A lysine, set in a loop between a nearby glutamate and an adjoining arginine, marks the binding site on this target, a PRC-barrel domain-containing protein from Sporocytophaga. The binder is a nanobody, numbered sequentially along its chain. Nothing here has been made or tested; structures and outcomes alike are predictions.

Target: MRVLERYELAKDKLNLNDYVTIKDWDVTDANGKTIGKVEDLIVDLKTGKIRYVLGKTSSDLLVSKRQPTFILPVGLITLRKEDQTVEVKRIDLDWMSKCPLYKDGPIPPGFETELARVFGIDKEIEELYEHDSFRIPAGFCQ

Starting nanobody: DVQLQASGGGSVQAGGSLRLSCVASQNISRFKDLGWYRQVPGSQRERVALIFLGRPEYAGSVEGRFTISRDNAKNSIYLQMNNLKPEDSAVYYCRAAGLIEYWGQGTQVTVSS

Computed backbone of the complex, before any changes:
Amino acid sequence: MRVLERYELAKDKLNLNDYVTIKDWDVTDANGKTIGKVEDLIVDLKTGKIRYVLGKTSSDLLVSKRQPTFILPVGLITLRKEDQTVEVKRIDLDWMSKCPLYKDGPIPPGFETELARVFGIDKEIEELYEHDSFRIPAGFCQ
Amino acid sequence: DVQLQASGGGSVQAGGSLRLSCVASQNISRFKDLGWYRQVPGSQRERVALIFLGRPEYAGSVEGRFTISRDNAKNSIYLQMNNLKPEDSAVYYCRAAGLIEYWGQGTQVTVSS
Repeated sequence: MRVLERYELAKDKLNLNDYVTIKDWDVTDANGKTIGKVEDLIVDLKTGKIRYVLGKTSSDLLVSKRQPTFILPVGLITLRKEDQTVEVKRIDLDWMSKCPLYKDGPIPPGFETELARVFGIDKEIEELYEHDSFRIPAGFCQ
Repeated sequence: DVQLQASGGGSVQAGGSLRLSCVASQNISRFKDLGWYRQVPGSQRERVALIFLGRPEYAGSVEGRFTISRDNAKNSIYLQMNNLKPEDSAVYYCRAAGLIEYWGQGTQVTVSS
């Protein structure tokens, strides 16, 4: 059973100070359109690995989608150091409207199952969550 | 880390075909996002074709003419380019991405009328 928490709340408990932060990086869809900004990360407390990116929806999309935040499985993103952006495949306006809302606090049971359904995540994607997320090479964010 | 070597570019007349290859230094089965991009000097690099979670996607300008494929046994990604047009002239770059992206060095494609 995974225990998930905001990185900003967990970082002192798990000695995560060596991870490179991507807070405030733009989040872009597959076509390069900015859909939001990174607000926080979600950590699996049992493994210390980053599992999700929490994003704040851009103001122009917020009007049409009415979702102020979104949550992205880490296996569906790529960090682009050249632009300091987070690239997401398959996030379009329809997928954002279908995502469950995340509020502060612990991630409830069943939340990850619904996210997997929305993003079309299968067993192969789940294995990507078990790799060393955000062990980013030195100098990556300079 | 992961190195990508792109090849197969060259000069061809309009209407011709080329096949680009990209060889990775590690098993490409570990990457969820494999693709080809192109760039003309002074312009931004643009997406041409990609395979994301096994599903190919194409830019509208190349759909029906280009085919992306992969061969996991050879750690290779291919772009078959048919019915080439002068506007397809560019440097073509392969990309493999998981959490971190890796780029090839590029291969020049020149299509003359």

Each variant edits the incumbent, the best design so far, and is compared with it.

## Variant 1

True or false: valine in place of Arg30, threonine in place of Ala97 and valine in place of Ile100 make the nanobody a weaker binder.

Result: True; predicted binding is far weaker. Originally, CDR1's Arg30 and CDR3's Ala97 only graze the target, while Ile100 rests on target Phe140. The variant has no reliable pose. Shorter valine may miss that ring, but the edits cannot be separated.

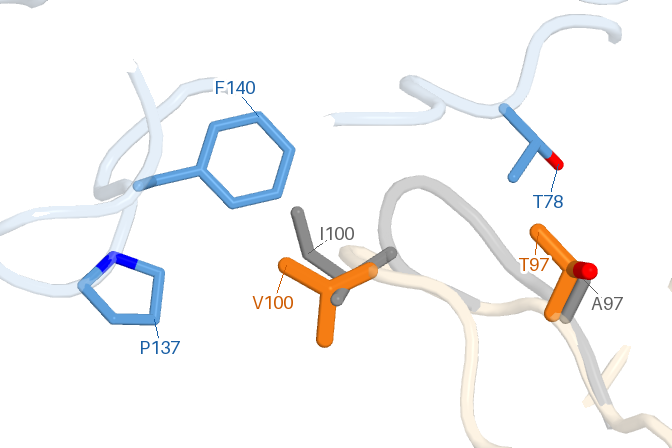
Valine at 100 and threonine at 97, overlaid on the earlier pose near target Thr78 and Phe140, with old side chains gray, new ones orange and target residues blue. These views use one predicted model apiece and draw its polar contacts as dashes; a bond that most other predictions lack is treated as absent in the text.

## Variant 2

Could serine in place of Leu99 cost the binder some grip?

Result: Yes, the predicted grip loosens greatly. This CDR3 leucine nestles against target Ile77, Leu79, Ser133 and Phe134, and hydrogen-bonds backbone to backbone with Leu79. Small, polar serine probably leaves that greasy patch unfilled, and no dependable pose remains.

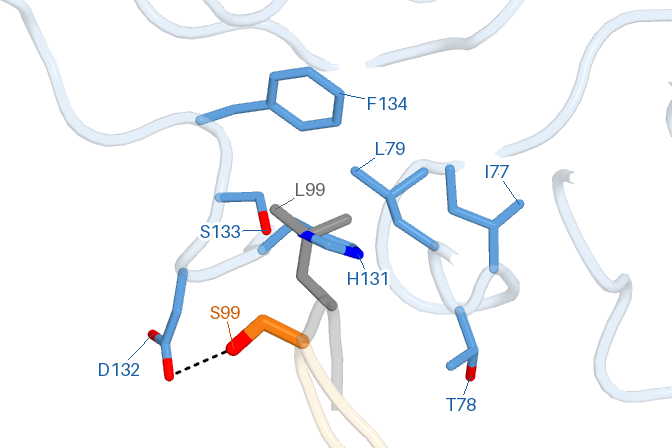
Serine at 99 beside target Ile77, Leu79 and Phe134.

## Variant 3

I only have budget for improvements. Does phenylalanine in place of Leu50, with lysine in place of Phe52 and methionine in place of Leu99, qualify?

Result: It doesn't; computed binding falls steeply. In CDR2, Leu50 brushes target Lys89, and Phe52 lies against target Leu76, Lys89 and Arg90. The variant's placement is uncertain. Lysine may be repelled by those basic neighbours, and methionine may fit Leu99's patch poorly.

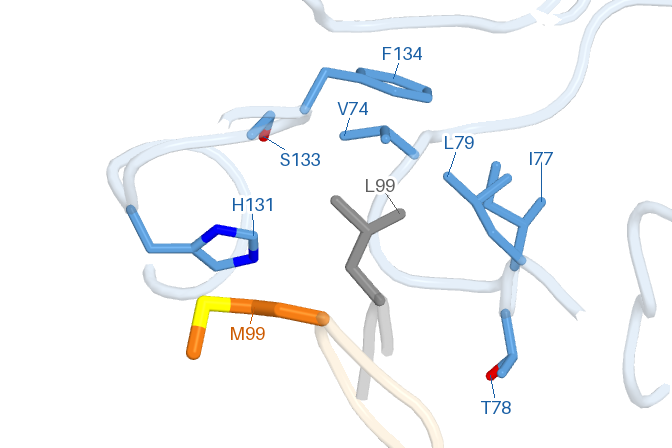
Methionine at 99, overlaid on the earlier pose near target Ile77, Leu79 and Phe134.

## Variant 4

Is it correct that phenylalanine in place of Lys32, aspartate in place of Glu57 and leucine in place of Ile100 outperform the incumbent?

Result: Incorrect; they are predicted to underperform. CDR1's Lys32 touches target Gly75, Leu76 and Leu128 and hydrogen-bonds to the Ile77 backbone, which a phenylalanine side chain cannot do. CDR2's Glu57 merely skims target Arg90. Without a trustworthy new pose, the cause stays open.

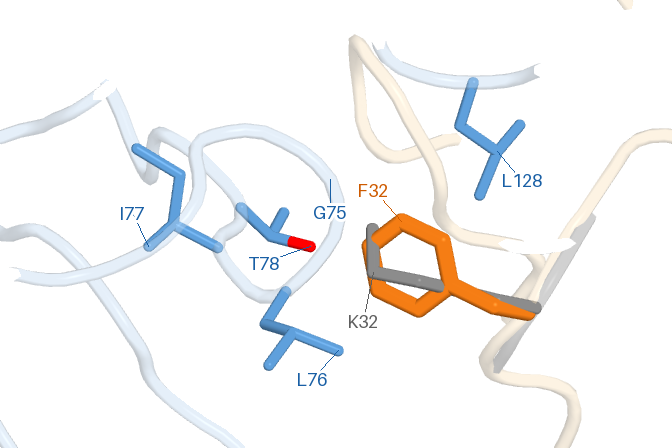
Phenylalanine at 32, overlaid on the earlier pose near target Leu76, Ile77 and Leu128.

## Variant 5

Do tyrosine in place of Ala97, alanine in place of Gly98 and isoleucine in place of Leu99 improve or worsen binding?

Result: They worsen predicted binding greatly, leaving no settled pose. In the incumbent, the backbones of Gly98 and Leu99 bond to target Thr78 and Leu79. Added bulk and altered branching may disturb this close approach to the strand.

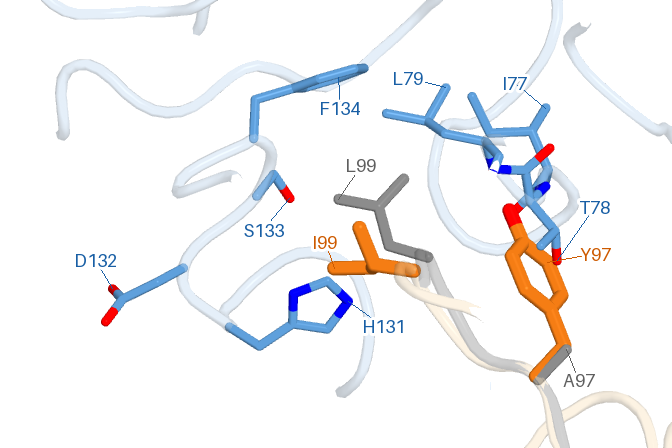
Isoleucine at 99 and tyrosine at 97, overlaid on the earlier pose near target Thr78, Leu79 and Phe134.

## Variant 6

True or false: tryptophan in place of Glu101 changes binding very little.

Result: False; modelled binding deteriorates sharply. CDR3's Glu101 touches target Thr78 and forms a salt bridge with Arg80. Bulky, neutral tryptophan cannot supply that charge, plausibly explaining why no convincing pose emerges.

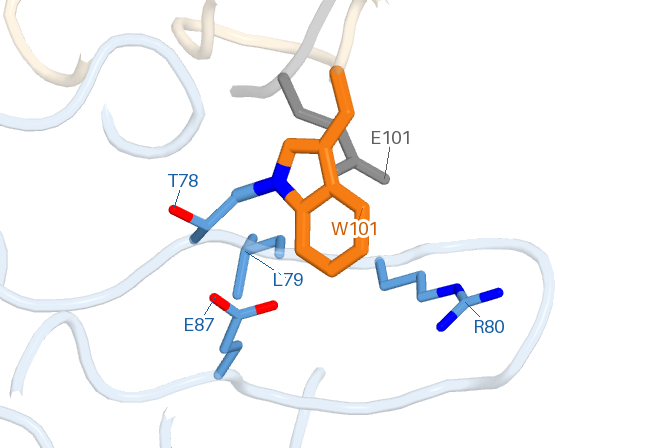
Tryptophan at 101 beside target Thr78 and Arg80.

## Variant 7

True or false: asparagine in place of Arg30, phenylalanine in place of Arg95 and arginine in place of Glu101 weaken binding.

Result: True; expected binding is weaker, and the pose unresolved. CDR3's Arg95 pairs with target Glu87, despite lying near the target's positive Arg80 and Lys89. The edits remove both that pairing and Glu101's, and likely set arginine against target Arg80.

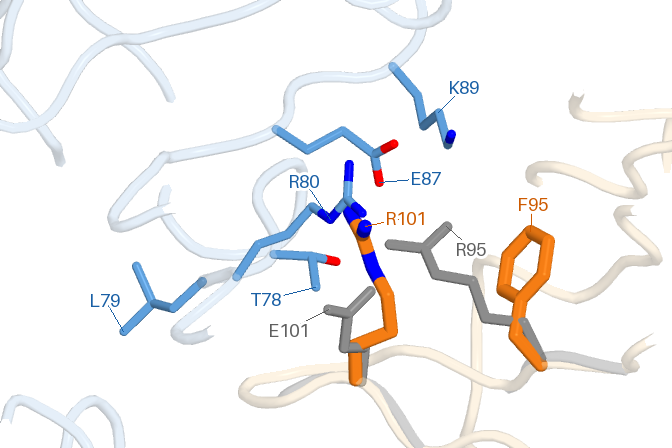
Arginine at 101 and phenylalanine at 95, overlaid on the earlier pose near target Arg80, Glu87 and Lys89.

## Variant 8

Could asparagine in place of Asp33, valine in place of Ala97 and serine in place of Gly98 cost some grip?

Result: Yes, the computed grip loosens greatly, with no credible pose. CDR1's Asp33 pairs with target Lys89, though it also sits near negative Glu87. Neutralizing it forfeits the salt bridge, while the CDR3 edits may crowd target Thr78.

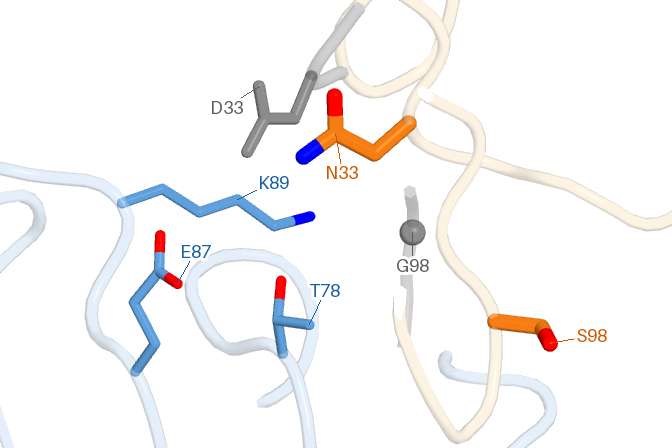
Asparagine at 33 and serine at 98 near target Thr78, Glu87 and Lys89.

## Variant 9

My budget covers only improvements. Does glutamine in place of Phe31, with arginine in place of Leu53 and aspartate in place of Glu57, qualify?

Result: It qualifies; predicted binding rises, and this becomes the incumbent. CDR2's Leu53 simply touched target Ile125. Arginine keeps that contact, hydrogen-bonds to the target's Gly120 backbone and pairs with its Asp122. Asp57 forms a salt bridge with target Arg90, while CDR1's position 31 has no steady contact either way.

The pose shifts, easing two like-charge encounters and adding a bond from the binder's Gly98 backbone to target Lys89. Better charge matching probably helps, though no edit earns sole credit.

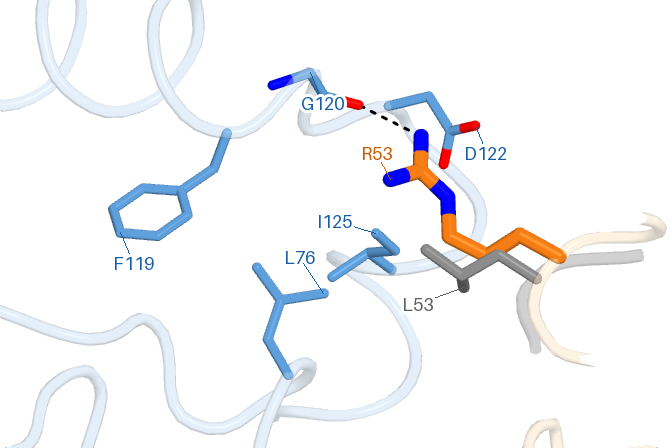
Arginine at 53 beside target Gly120, Asp122 and Ile125.

## Variant 10

Is it correct that tyrosine in place of Arg30, isoleucine in place of Phe52 and arginine in place of Ile100 outperform the incumbent?

Result: Incorrect; they fall far short in prediction and yield no firm pose. In the incumbent, Arg30 touches target His131, Phe52 covers target Leu76 and Lys89, and Ile100 grazes target Thr78. Losing the flat ring at 52 may matter, as may adding charge beside the binder's Leu99.

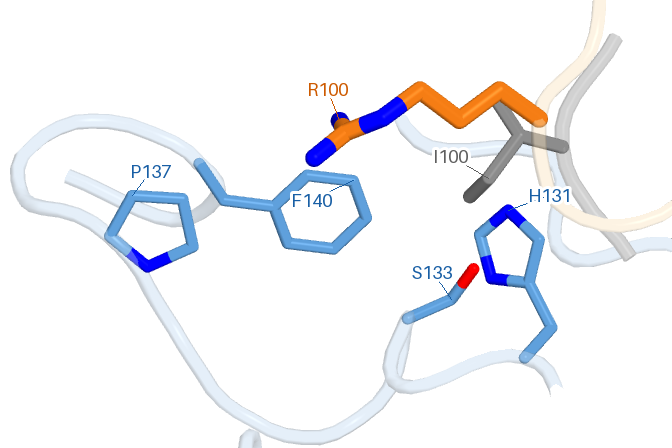
Arginine at 100, overlaid on the earlier pose near target His131, Ser133 and Phe140.

## Variant 11

Do tyrosine in place of Lys32, asparagine in place of Gly98 and leucine in place of Ile100 improve or worsen binding?

Result: They improve modelled binding and are carried forward. Asn98 keeps glycine's backbone bond to target Thr78 and hydrogen-bonds to target Lys89, while Leu100 regains contact with target Phe140. Tyr32 makes no steady contact, surrendering lysine's salt bridge with target Glu124.

The pose moves again: Arg30 pairs with target Glu127, Gln31 bonds to target Gly75 and Lys89, and Arg53 releases target Gly120. Leu100 and an aromatic at 32 also appeared in variant 4, so context evidently matters.

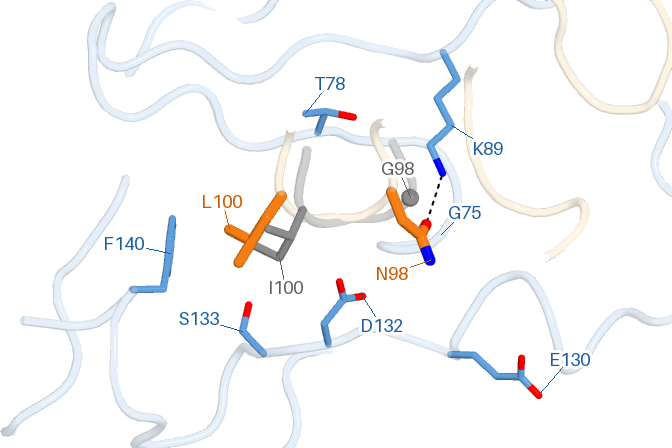
Asparagine at 98 and leucine at 100 near target Thr78, Lys89 and Phe140.

## Variant 12

True or false: in this incumbent, tryptophan in place of Glu101 changes binding very little.

Result: False; predicted binding again deteriorates sharply, without a reliable pose. Glu101's salt bridge with target Arg80 has survived both shifts, and a second loss on removing it suggests that it anchors CDR3.

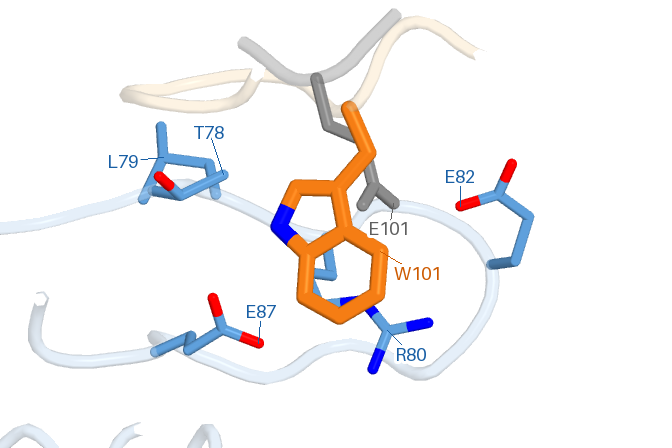
Tryptophan at 101, overlaid on the earlier pose near target Arg80 and Glu87.

## Variant 13

True or false: leucine in place of Arg95, serine in place of Asn98 and phenylalanine in place of Tyr102 weaken binding.

Result: True; computed binding is far weaker, and the placement uncertain. Leucine cannot pair with target Glu87, and serine may be too short to reach target Lys89. CDR3's Tyr102 has no lasting contact to lose.

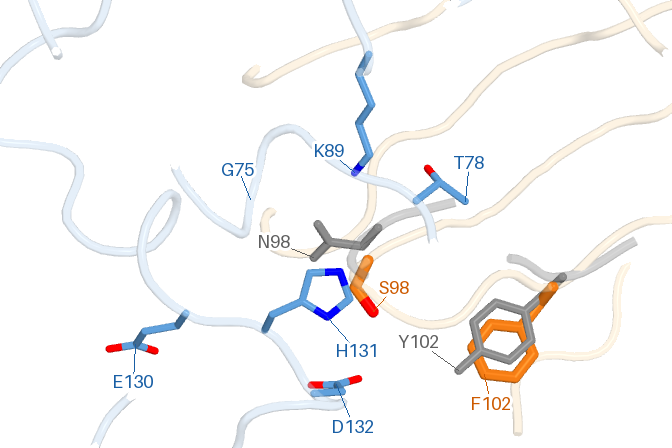
Serine at 98 and phenylalanine at 102, with target Thr78, Lys89 and Asp132.

## Variant 14

Could lysine in place of Arg53 cost some grip?

Result: Yes, the predicted grip loosens. Arg53 now leans on target Ile121 and pairs with Glu127. Lysine pairs with target Glu124 instead, and the binder's Arg30 also loses its bridge to Glu127. Charge alone seems insufficient; arginine's reach and broad tip probably suit this acidic patch better.

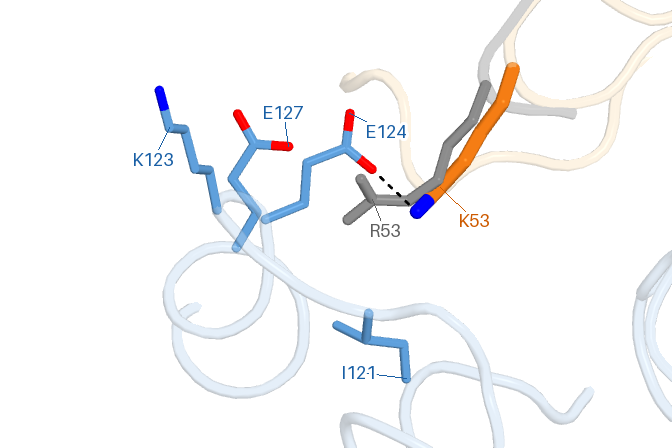
Lysine at 53 beside target Ile121, Glu124 and Glu127.

## Variant 15

I can fund only improvements. Does asparagine in place of Arg30, with tyrosine in place of Asp33 and valine in place of Leu100, qualify?

Result: It doesn't; expected binding drops steeply, and no clear pose survives. Asparagine cannot preserve Arg30's salt bridge with target Glu127, tyrosine may crowd target Lys89, and valine may fall short of target Phe140.

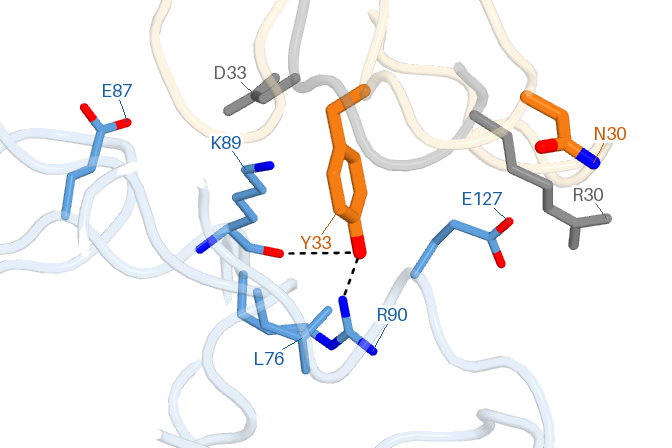
Tyrosine at 33 and asparagine at 30 near target Glu87, Lys89 and Glu127.

## Variant 16

Is it correct that glutamine in place of Asp33 outperforms the incumbent?

Result: Correct; it is predicted to bind better and is kept. By now Asp33 has lost its salt bridge with target Lys89 but still faces negative Glu87. Glutamine retains the Lys89 contact and hydrogen-bonds to Glu87, apparently turning repulsion into attraction. Asparagine in variant 8 was also neutral, but shorter and accompanied by other edits.

Elsewhere, framework Arg47 meets target Ile91, Asp57 moves from target Arg90 onto Ile91, and Arg53 bonds to the target's Lys123 backbone.

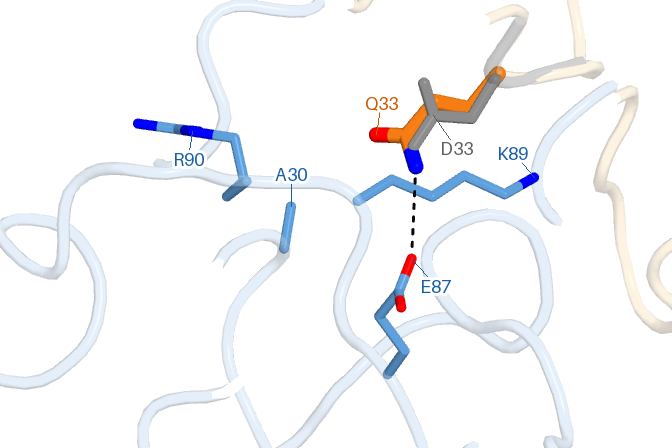
Glutamine at 33 beside target Glu87 and Lys89.

## What the target wants

Variant 16 is the overall best, predicted to bind far better than the start, with a confidently modelled interface. It carries Gln31, Tyr32, Gln33, Arg53, Asp57, Asn98 and Leu100.

Final nanobody: DVQLQASGGGSVQAGGSLRLSCVASQNISRQYQLGWYRQVPGSQRERVALIFRGRPDYAGSVEGRFTISRDNAKNSIYLQMNNLKPEDSAVYYCRAANLLEYWGQGTQVTVSS

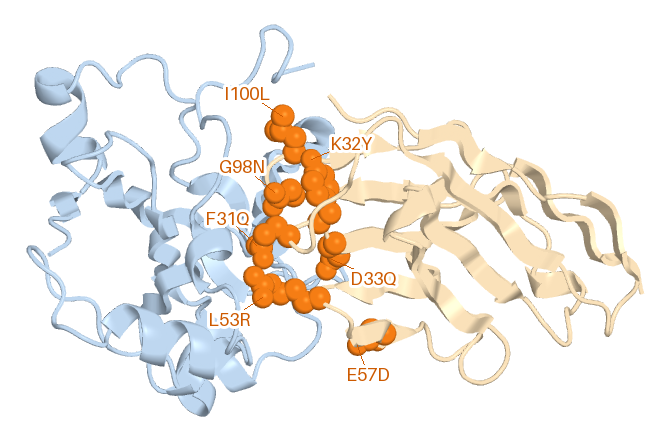
The final complex, target pale blue and binder pale orange, with changed side chains as orange spheres.

The predictions favor a CDR3 lying along the target's strand, with hydrophobic Leu99 against target Ile77, Leu79 and Phe134, and acidic Glu101 opposite target Arg80. They also favor arginine at 53 for target Glu127 and neutral, hydrogen-bonding glutamine at 33 for target Glu87. Single edits support these four choices.

With less certainty, they favor binder Arg95 facing Glu87, Arg30 facing Glu127 and Leu100 against Phe140, with polar Gln31 and Asn98 and aromatic Phe52 around target Lys89. They disfavor serine at 99, tryptophan at 101, lysine at 53, and an acid beside target Glu87 that has no compensating salt bridge.